Mutating an antibody Fv against a Nif11 domain-containing protein

The target is a Nif11 domain-containing protein from Synechococcales, possibly a single domain of it: MDNHSQGNEDNLLIDRIHALSMALRSSPNLASMVRSSTNPQQIVDIAQSLNIEISIQLLRKFSSQLSAPYWPWENQNSEMRRKFFED

The starting Fv, numbered sequentially along each chain (heavy residues prefixed H:, light residues L:, target residues unprefixed): VH: EVQLQQSGPGLVKPSQTLSLTCAISGDSISSSGVIWNWIRQSPSRGLEWLGRTLVPVGVINDYAVSVKSRITINPDTSKNQFSLQLNSVTPEDTAVYYCARERYYYSSGYLYLRLDVWGQGTMVTVSS VL: QAVVTQPASVSGSPGQSITISCTGTSSDVRLLDGVSWYQQHPGKAPKLIIYEVSKRPSGISYRFSGSKSGNTASLTISGLQAEDEANYYCSSSYYGPSFGGGTKVTVL

Co-folded model of the target and the binder:
């Protein structure tokens, strides 16, 4: 058994968020693209260009835990983060 | 019990490629929630992180800026191993090289990680 | 460009408590939220002794404790013993793995 958790689907989803985060930490170009995003589909599309499959729902679920400077909601209150994901 | 066993030559000539391998037993290179790291240590620089590879959802590598232009880390899922290649070495690359398992999770917007299992170390000397 | 800094050496006598500091180089106190500490005896690989500031892995003596205040994390070794003589490294996880310069502990 993989020692990383139960709920195999949740573990793979967490790994995908981490994979995206690692790619952004290592690429100023990708980080700039994410920082400039005005809607979550743009971030999903960036992840897809790396063969990292994420959904808007997954990104929203972990958004409160994504506080690095390149996220569009960095230093934003929770209302601004929620607004990014509306519509 | 998870163990990391390192192998590779201990002497490399300047301008050549340093190549090391880390074999994993007691865990899978494709395990969720783990990342596989290379770190080196010299008297002048102490412990220096070189890079890491994440495997389970597609291979994503993350390299230290100081070596980014020369380093490659390759996972080999069929052999349950991962390798380090460092091109164009100089005597400043002389160090003890370690592989290590990183475990991680996110909490409250922060990445928490720890390097909980280390290989035995390989002394690599870069000399004519 | 170290993310954290440590003193080069600390010494103490058997039975005393010593403390090793790990100070962030930025005013962002989040740098230290996930600090880990590694012990390394000569000729051996580093060994994880503290993670997430204050948590001990299984098998690590509770003589080793960790704490954080402001921009400084601390490792305390109580009841100092000869086998505690080693190098100790703190590591920040905020921007990925990074290590302090290490602290040599000498038992007098």
């Amino acid at each position: 058994m993989d020692n990383h958790s139960q709920g195999n689907e949740d573990n793979l989803l967490i790994d995908r968020i981490h994979a995206l985060s690692m790619a952004l930490r290592s690429s100023p170009n990708l980080a700039s693209m994410v920082r400039s995003s005005t809607n979550p589909q743009q971030i999903v599309d960036i992840a897809q260009s790396l063969n990292i499959e994420i959904s808007i729902q997954l990104l929203r679920k972990f958004s409160s835990q994504l506080s690095a400077p390149y996220w569009p909601w960095e230093n934003q209150n929770s209302e601004m983060r929620r607004k990014f994901f509306e519509d | 019990e998870v163990q990391l066993q390192q192998s590779g030559p201990g002497l490399v000539k300047p301008s050549q490629t340093l190549s090391l391998t880390c074999a994993i037993s007691g865990d899978s290179i494709s395990s969720s929630g783990v990342i596989w790291n290379w770190i080196r240590q010299s008297p002048s620089r102490g412990l220096e992180w070189l890079g890491r590879t994440l495997v389970p959802v597609g291979v994503i590598n993350d390299y230290a800026v100081s070596v980014k232009s020369r380093i490659t880390i390759n996972p080999d899922t069929s052999k349950n191993q991962f390798s380090l290649q460092l091109n164009s070495v100089t005597p400043e690359d002389t160090a003890v090289y370690y592989c290590a398992r990183e475990r991680y999770y996110y909490s409250s917007g922060y990445l928490y990680l720890r390097l909980d299992v280390w290989g035995q170390g390989t002394m690599v000397t870069v000399s004519s | 460009q170290a993310v954290v800094t440590q003193p080069a050496s600390v010494s103490g006598s058997p039975g005393q408590s010593i403390t090793i500091s790990c100070t962030g180089t930025s005013s962002d106190v989040r740098l230290l939220d996930g600090v880990s500490w590694y012990q390394q005896h000569p000729g051996k690989a580093p060994k994880l002794i503290i993670y997430e500031v204050s948590k001990r892995p299984s098998g690590i003596s509770y003589r080793f404790s960790g704490s954080k205040s402001g921009n400084t994390a601390s490792l305390t070794i109580s009841g100092l013993q000869a086998e505690d003589e080693a190098n100790y490294y703190c590591s920040s996880s905020y921007y990925g793995p990074s290590f302090g310069g290490g602290t040599k502990v000498t038992v007098l």

No experiment stands behind the structures or binding outcomes here; all are computed predictions.

The first variant has phenylalanine in place of L:Asp28, a CDR-L1 residue with no steady target contact. How does this alter the way the binder recognises the target?

Prediction: Recognition worsens. The variant has no reliable binding pose. The contacts do not explain why, though the aspartate may help shape its loop.

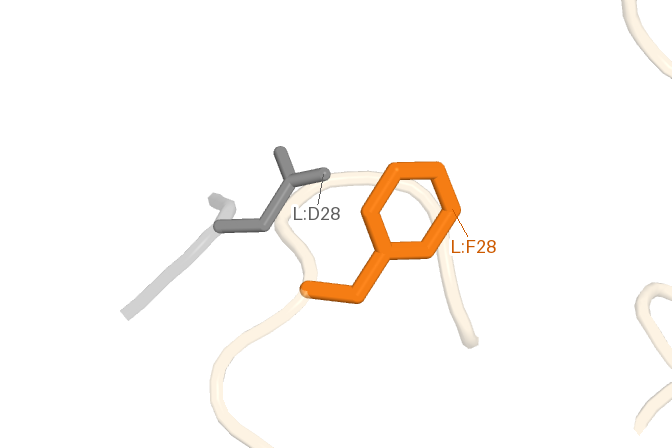
Phenylalanine in place of L:Asp28, with the old side chain gray and the new one orange; target residues, blue in these close-ups, are too distant to appear. These views use one predicted model apiece and draw its polar contacts as dashes; a bond that most other predictions lack is treated as absent in the text.

In CDR-H2, H:Arg52 lies against the target's Met22, close to the like charge of Arg25. What's the verdict on tryptophan in its place?

Prediction: Unfavourable, with weaker binding. No convincing pose emerges. Removing a possible repulsion is apparently not enough, and a rigid ring may fit poorly where a flexible chain lay.

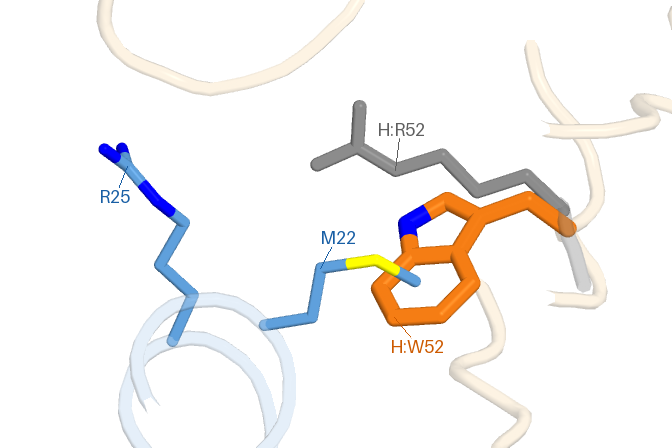
Tryptophan in place of H:Arg52, laid onto the earlier design's pose, with target Met22 and Arg25.

H:Ile60, also in CDR-H2, covers Ala19, Met22 and Ala23 on a target helix. Is alanine in its place likely to strengthen binding?

Prediction: No, it probably weakens it. The binder's placement becomes uncertain. A methyl group is presumably too small to cover this nonpolar patch.

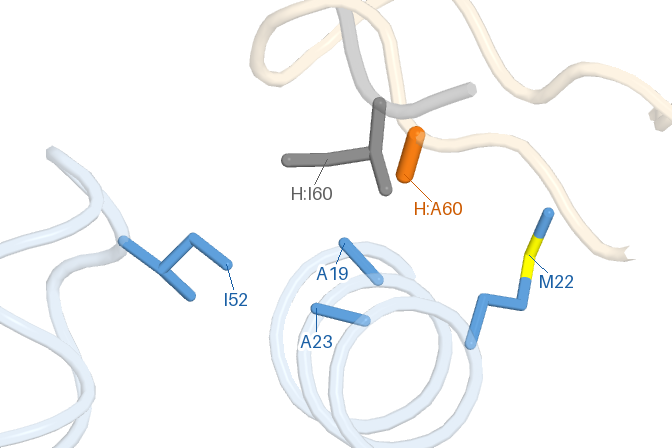
Alanine in place of H:Ile60, with target Ala19, Met22, Ala23 and Ile52.

L:Arg30 in CDR-L1 only grazes the target's Ser67. Does the variant with tyrosine here show enhanced affinity over the best design so far?

Prediction: No, comparable. The tyrosine settles against Ser67 and L:Tyr95 picks up Arg25, while H:Ile60 loses Ala23. These changes may cancel out, and the mutation is not kept.

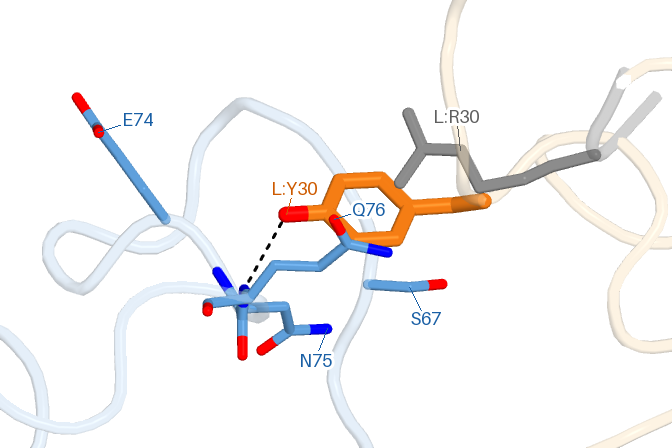
Tyrosine in place of L:Arg30, with target Ser67, Glu74, Asn75 and Gln76.

How does alanine in place of H:Arg52, which touches Met22 and sits near Arg25, alter recognition of the target?

Prediction: Recognition worsens, and again no pose is dependable. Since both a large and a small uncharged replacement do worse, arginine's particular reach and shape probably matter more than the nearby like charge.

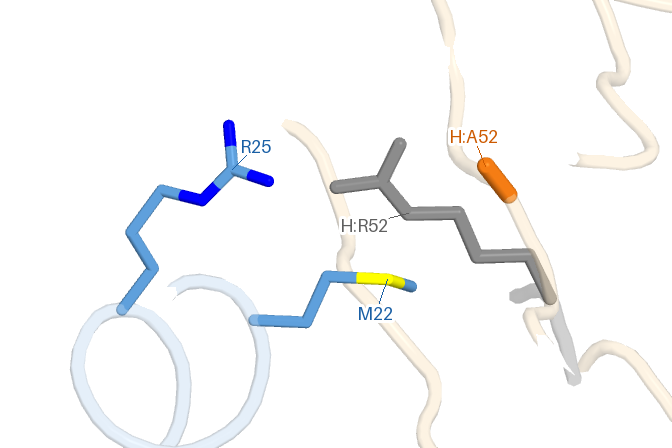
Alanine in place of H:Arg52, with target Met22 and Arg25.

H:Gly33 in CDR-H1 makes a hydrogen bond through its backbone to the target's Asp15. What's the verdict on serine in its place?

Prediction: Unfavourable, with weaker binding and no well-defined pose. Glycine allows close approaches and unusual backbone angles, so even a small side chain may disturb the loop's fit.

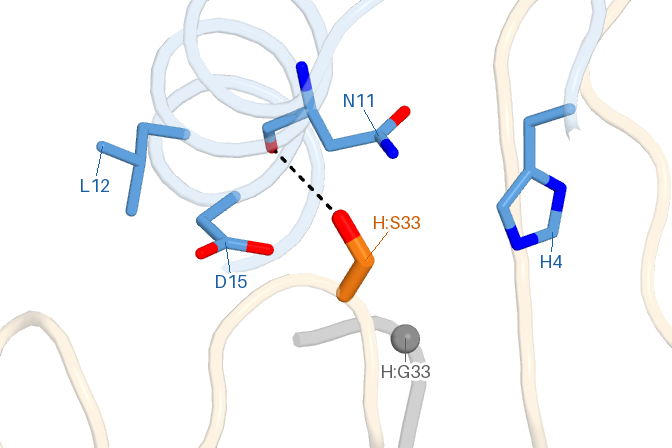
Serine in place of H:Gly33, with target His4, Asn11, Leu12 and Asp15.

H:Ser31, in the same loop, has no lasting contact with the target. Is glutamate in its place likely to strengthen binding?

Prediction: No, probably neutral. The glutamate finds no steady partner either, which suggests the position lies outside the working interface. The starting Fv remains the best design so far.

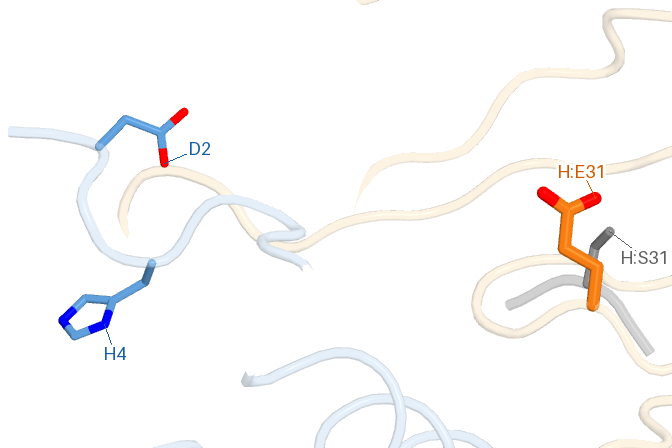
Glutamate in place of H:Ser31, with target Asp2 and His4.

The next variant has phenylalanine in place of H:Ile60, over Ala19, Met22 and Ala23. Does it show enhanced affinity over the best design so far?

Prediction: Yes, enhanced. The pose shifts, and the ring keeps those contacts while reaching Ile52 in a target loop. Together with the alanine result, this suggests that the patch rewards broader nonpolar coverage. H:Phe60 is carried forward.

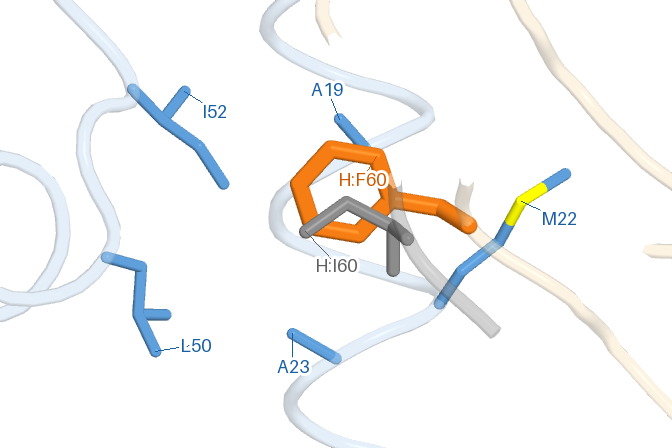
Phenylalanine in place of H:Ile60, with target Ala19, Met22, Ala23, Leu50 and Ile52.

On this new background, how does tyrosine in place of H:Gly33, whose backbone bonds to Asp15, alter recognition?

Prediction: Recognition worsens. The backbone bond survives and the ring meets Ile14, but H:Ile35 loses His18 and Met22, and H:Arg52 also loses Met22. The added bulk seems to ease neighbouring residues off the helix.

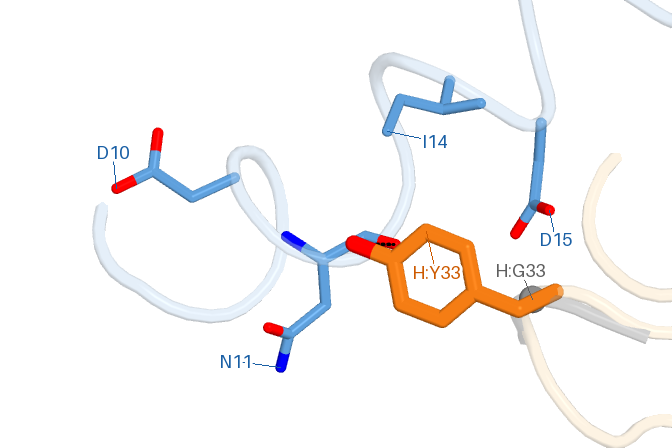
Tyrosine in place of H:Gly33, with target Asp10, Asn11, Ile14 and Asp15.

In the best design so far, L:Tyr95 of CDR-L3 rests against the target's Ser21, Arg25 and Leu66. What's the verdict on tryptophan in its place?

Prediction: Favourable, with stronger binding. The tryptophan contacts Ile17, His18, Gln65 and Leu66, and forms a hydrogen bond to the Gln65 backbone. H:Tyr104 gains hydrogen bonds to the backbone of Asn11 and Asp15, although H:Tyr106 loses Ile14. The larger ring, with its NH donor, probably spans the two parts of the target better. L:Trp95 is carried forward alongside H:Phe60.

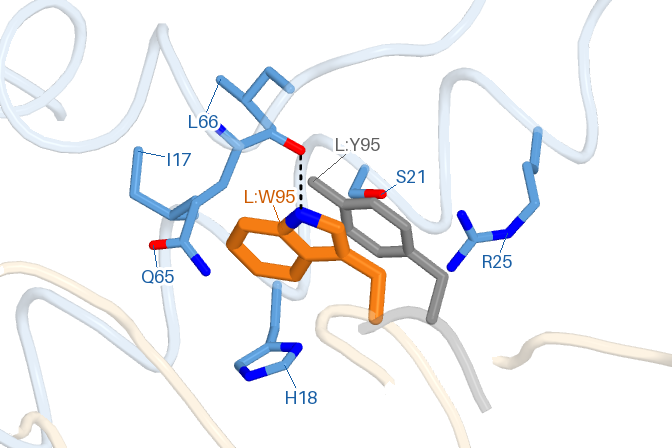
Tryptophan in place of L:Tyr95, with target Ile17, His18, Ser21, Arg25, Gln65 and Leu66.

H:Pro56 in CDR-H2 just brushes Asp15. Is isoleucine in its place likely to strengthen binding?

Prediction: No, it probably weakens it greatly. The isoleucine presses against Asp15, but H:Leu54 and H:Val57 both lose that residue. H:Ser32 trades its contact with Leu12 for a hydrogen bond to Asp15. Proline's rigid ring may be what holds the loop in a useful shape.

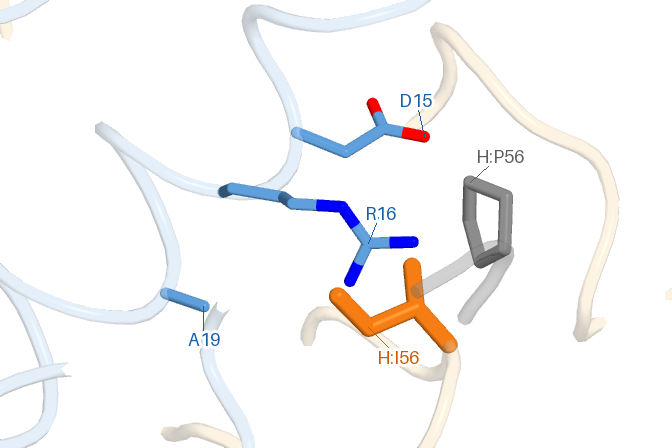
Isoleucine in place of H:Pro56, with target Asp15, Arg16 and Ala19.

Tyrosine in place of H:Gly33, the backbone partner of Asp15, now comes up with L:Trp95 present. Does this variant show enhanced affinity over the best design so far?

Prediction: No, greatly diminished. The tyrosine keeps the backbone bond, touches Asn11 and Ile14, and hydrogen-bonds to Asn11. However, H:Tyr104 loses its bond to the Asn11 backbone, and H:Ser32 gives up Leu12 while bonding to Asp15. As with the earlier replacements, a side chain here seems to disrupt more than it adds.

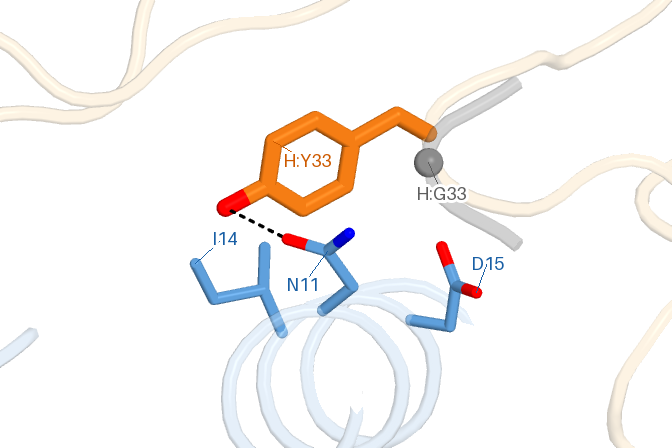
Tyrosine in place of H:Gly33, with target Asn11, Ile14 and Asp15.

H:Leu54 in CDR-H2 lies across Asp15, His18, Ala19 and Met22. How does isoleucine in its place alter recognition?

Prediction: Recognition worsens. The pose moves and the isoleucine misses His18, while H:Phe60 loses Met22 and H:Tyr104 loses its bond to Asn11. New hydrogen bonds from H:Ser32 to Asp15 and from the H:Asn61 backbone to Ser26 do not compensate, nor does H:Val57 reaching Ala19. The two side chains are the same size, so branching closer to the backbone is the likely cause.

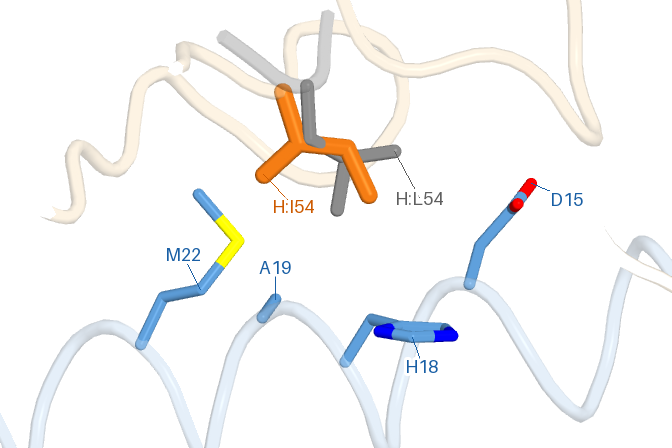
Isoleucine in place of H:Leu54, with target Asp15, His18, Ala19 and Met22.

H:Asn61 in CDR-H2 makes only glancing contact with Met22. What's the verdict on aspartate in its place?

Prediction: Unfavourable, with much weaker binding. The aspartate makes a hydrogen bond through its backbone to the target's Ser26, and the contacts do not account for so large a drop. One possibility is that a negative charge is poorly tolerated next to H:Asp62.

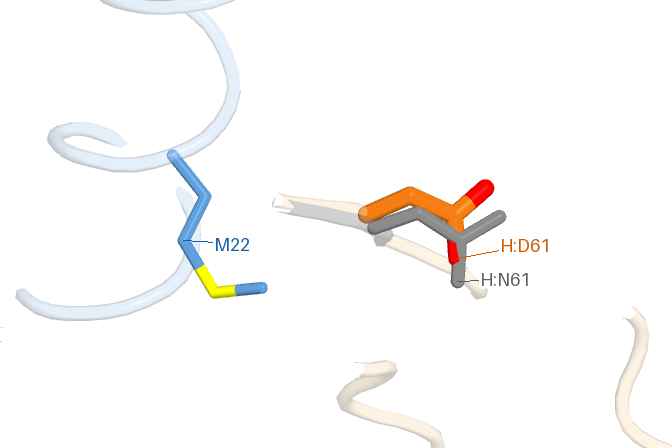
Aspartate in place of H:Asn61, with target Met22.

H:Leu111 in CDR-H3 nestles against Ile14, His18 and Phe62, and its backbone bonds to Gln65. Is tyrosine in its place likely to strengthen binding?

Prediction: No, it probably weakens it. The tyrosine keeps His18 and the backbone bond but loses Ile14 and Phe62. H:Tyr106 regains Ile14, yet H:Ile35 loses Met22 and H:Tyr104 loses its bonds to the backbone of Asn11 and Asp15. A long, flat ring apparently fits this recess less well than leucine.

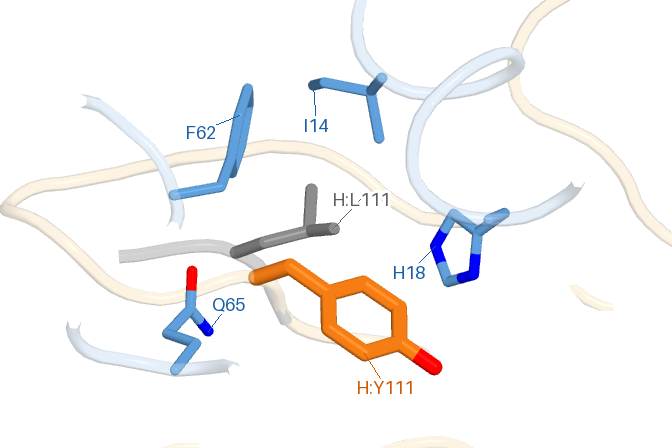
Tyrosine in place of H:Leu111, with target Ile14, His18, Phe62 and Gln65.

The best design overall has phenylalanine in place of H:Ile60 and tryptophan in place of L:Tyr95. It is predicted to bind far better than the starting Fv, with moderate confidence in the modelled interface.

Its sequence is: VH: EVQLQQSGPGLVKPSQTLSLTCAISGDSISSSGVIWNWIRQSPSRGLEWLGRTLVPVGVFNDYAVSVKSRITINPDTSKNQFSLQLNSVTPEDTAVYYCARERYYYSSGYLYLRLDVWGQGTMVTVSS VL: QAVVTQPASVSGSPGQSITISCTGTSSDVRLLDGVSWYQQHPGKAPKLIIYEVSKRPSGISYRFSGSKSGNTASLTISGLQAEDEANYYCSSSYWGPSFGGGTKVTVL

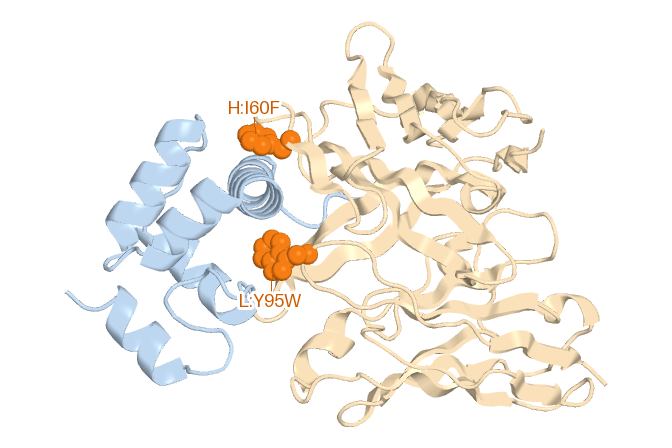
The whole final complex, with the target pale blue, the binder pale orange and the side chains that differ from the start as orange spheres.

The predictions favour a binder that covers the target's helical face from Asn11 to Arg25 and reaches across to Phe62, Gln65 and Leu66. Large aromatic side chains suit two sites: phenylalanine at H:60 over Ala19, Met22, Ala23 and Ile52, and tryptophan at L:95 between Ile17, His18, Gln65 and Leu66. Leucine is preferred to the alternatives tried at H:54 and H:111, both of which touch His18. Arginine at H:52 is worth keeping against Met22 despite the nearby Arg25.

Polar contacts complete the modelled interface. The H:Gly33 backbone and H:Tyr104 hydrogen-bond to Asp15, while salt bridges join H:Asp62 to Arg25 and H:Arg103 to Asp2. Of these binder positions, only H:33 is tested by mutation.

The predictions argue against adding a side chain at H:33, shrinking H:60, or replacing H:Pro56 with isoleucine, H:Asn61 with aspartate or L:Asp28 with phenylalanine. The mutations at L:30 and H:31 make little difference. Extra bulk appears to help where it extends nonpolar coverage, and to hurt where it displaces neighbours that already fit.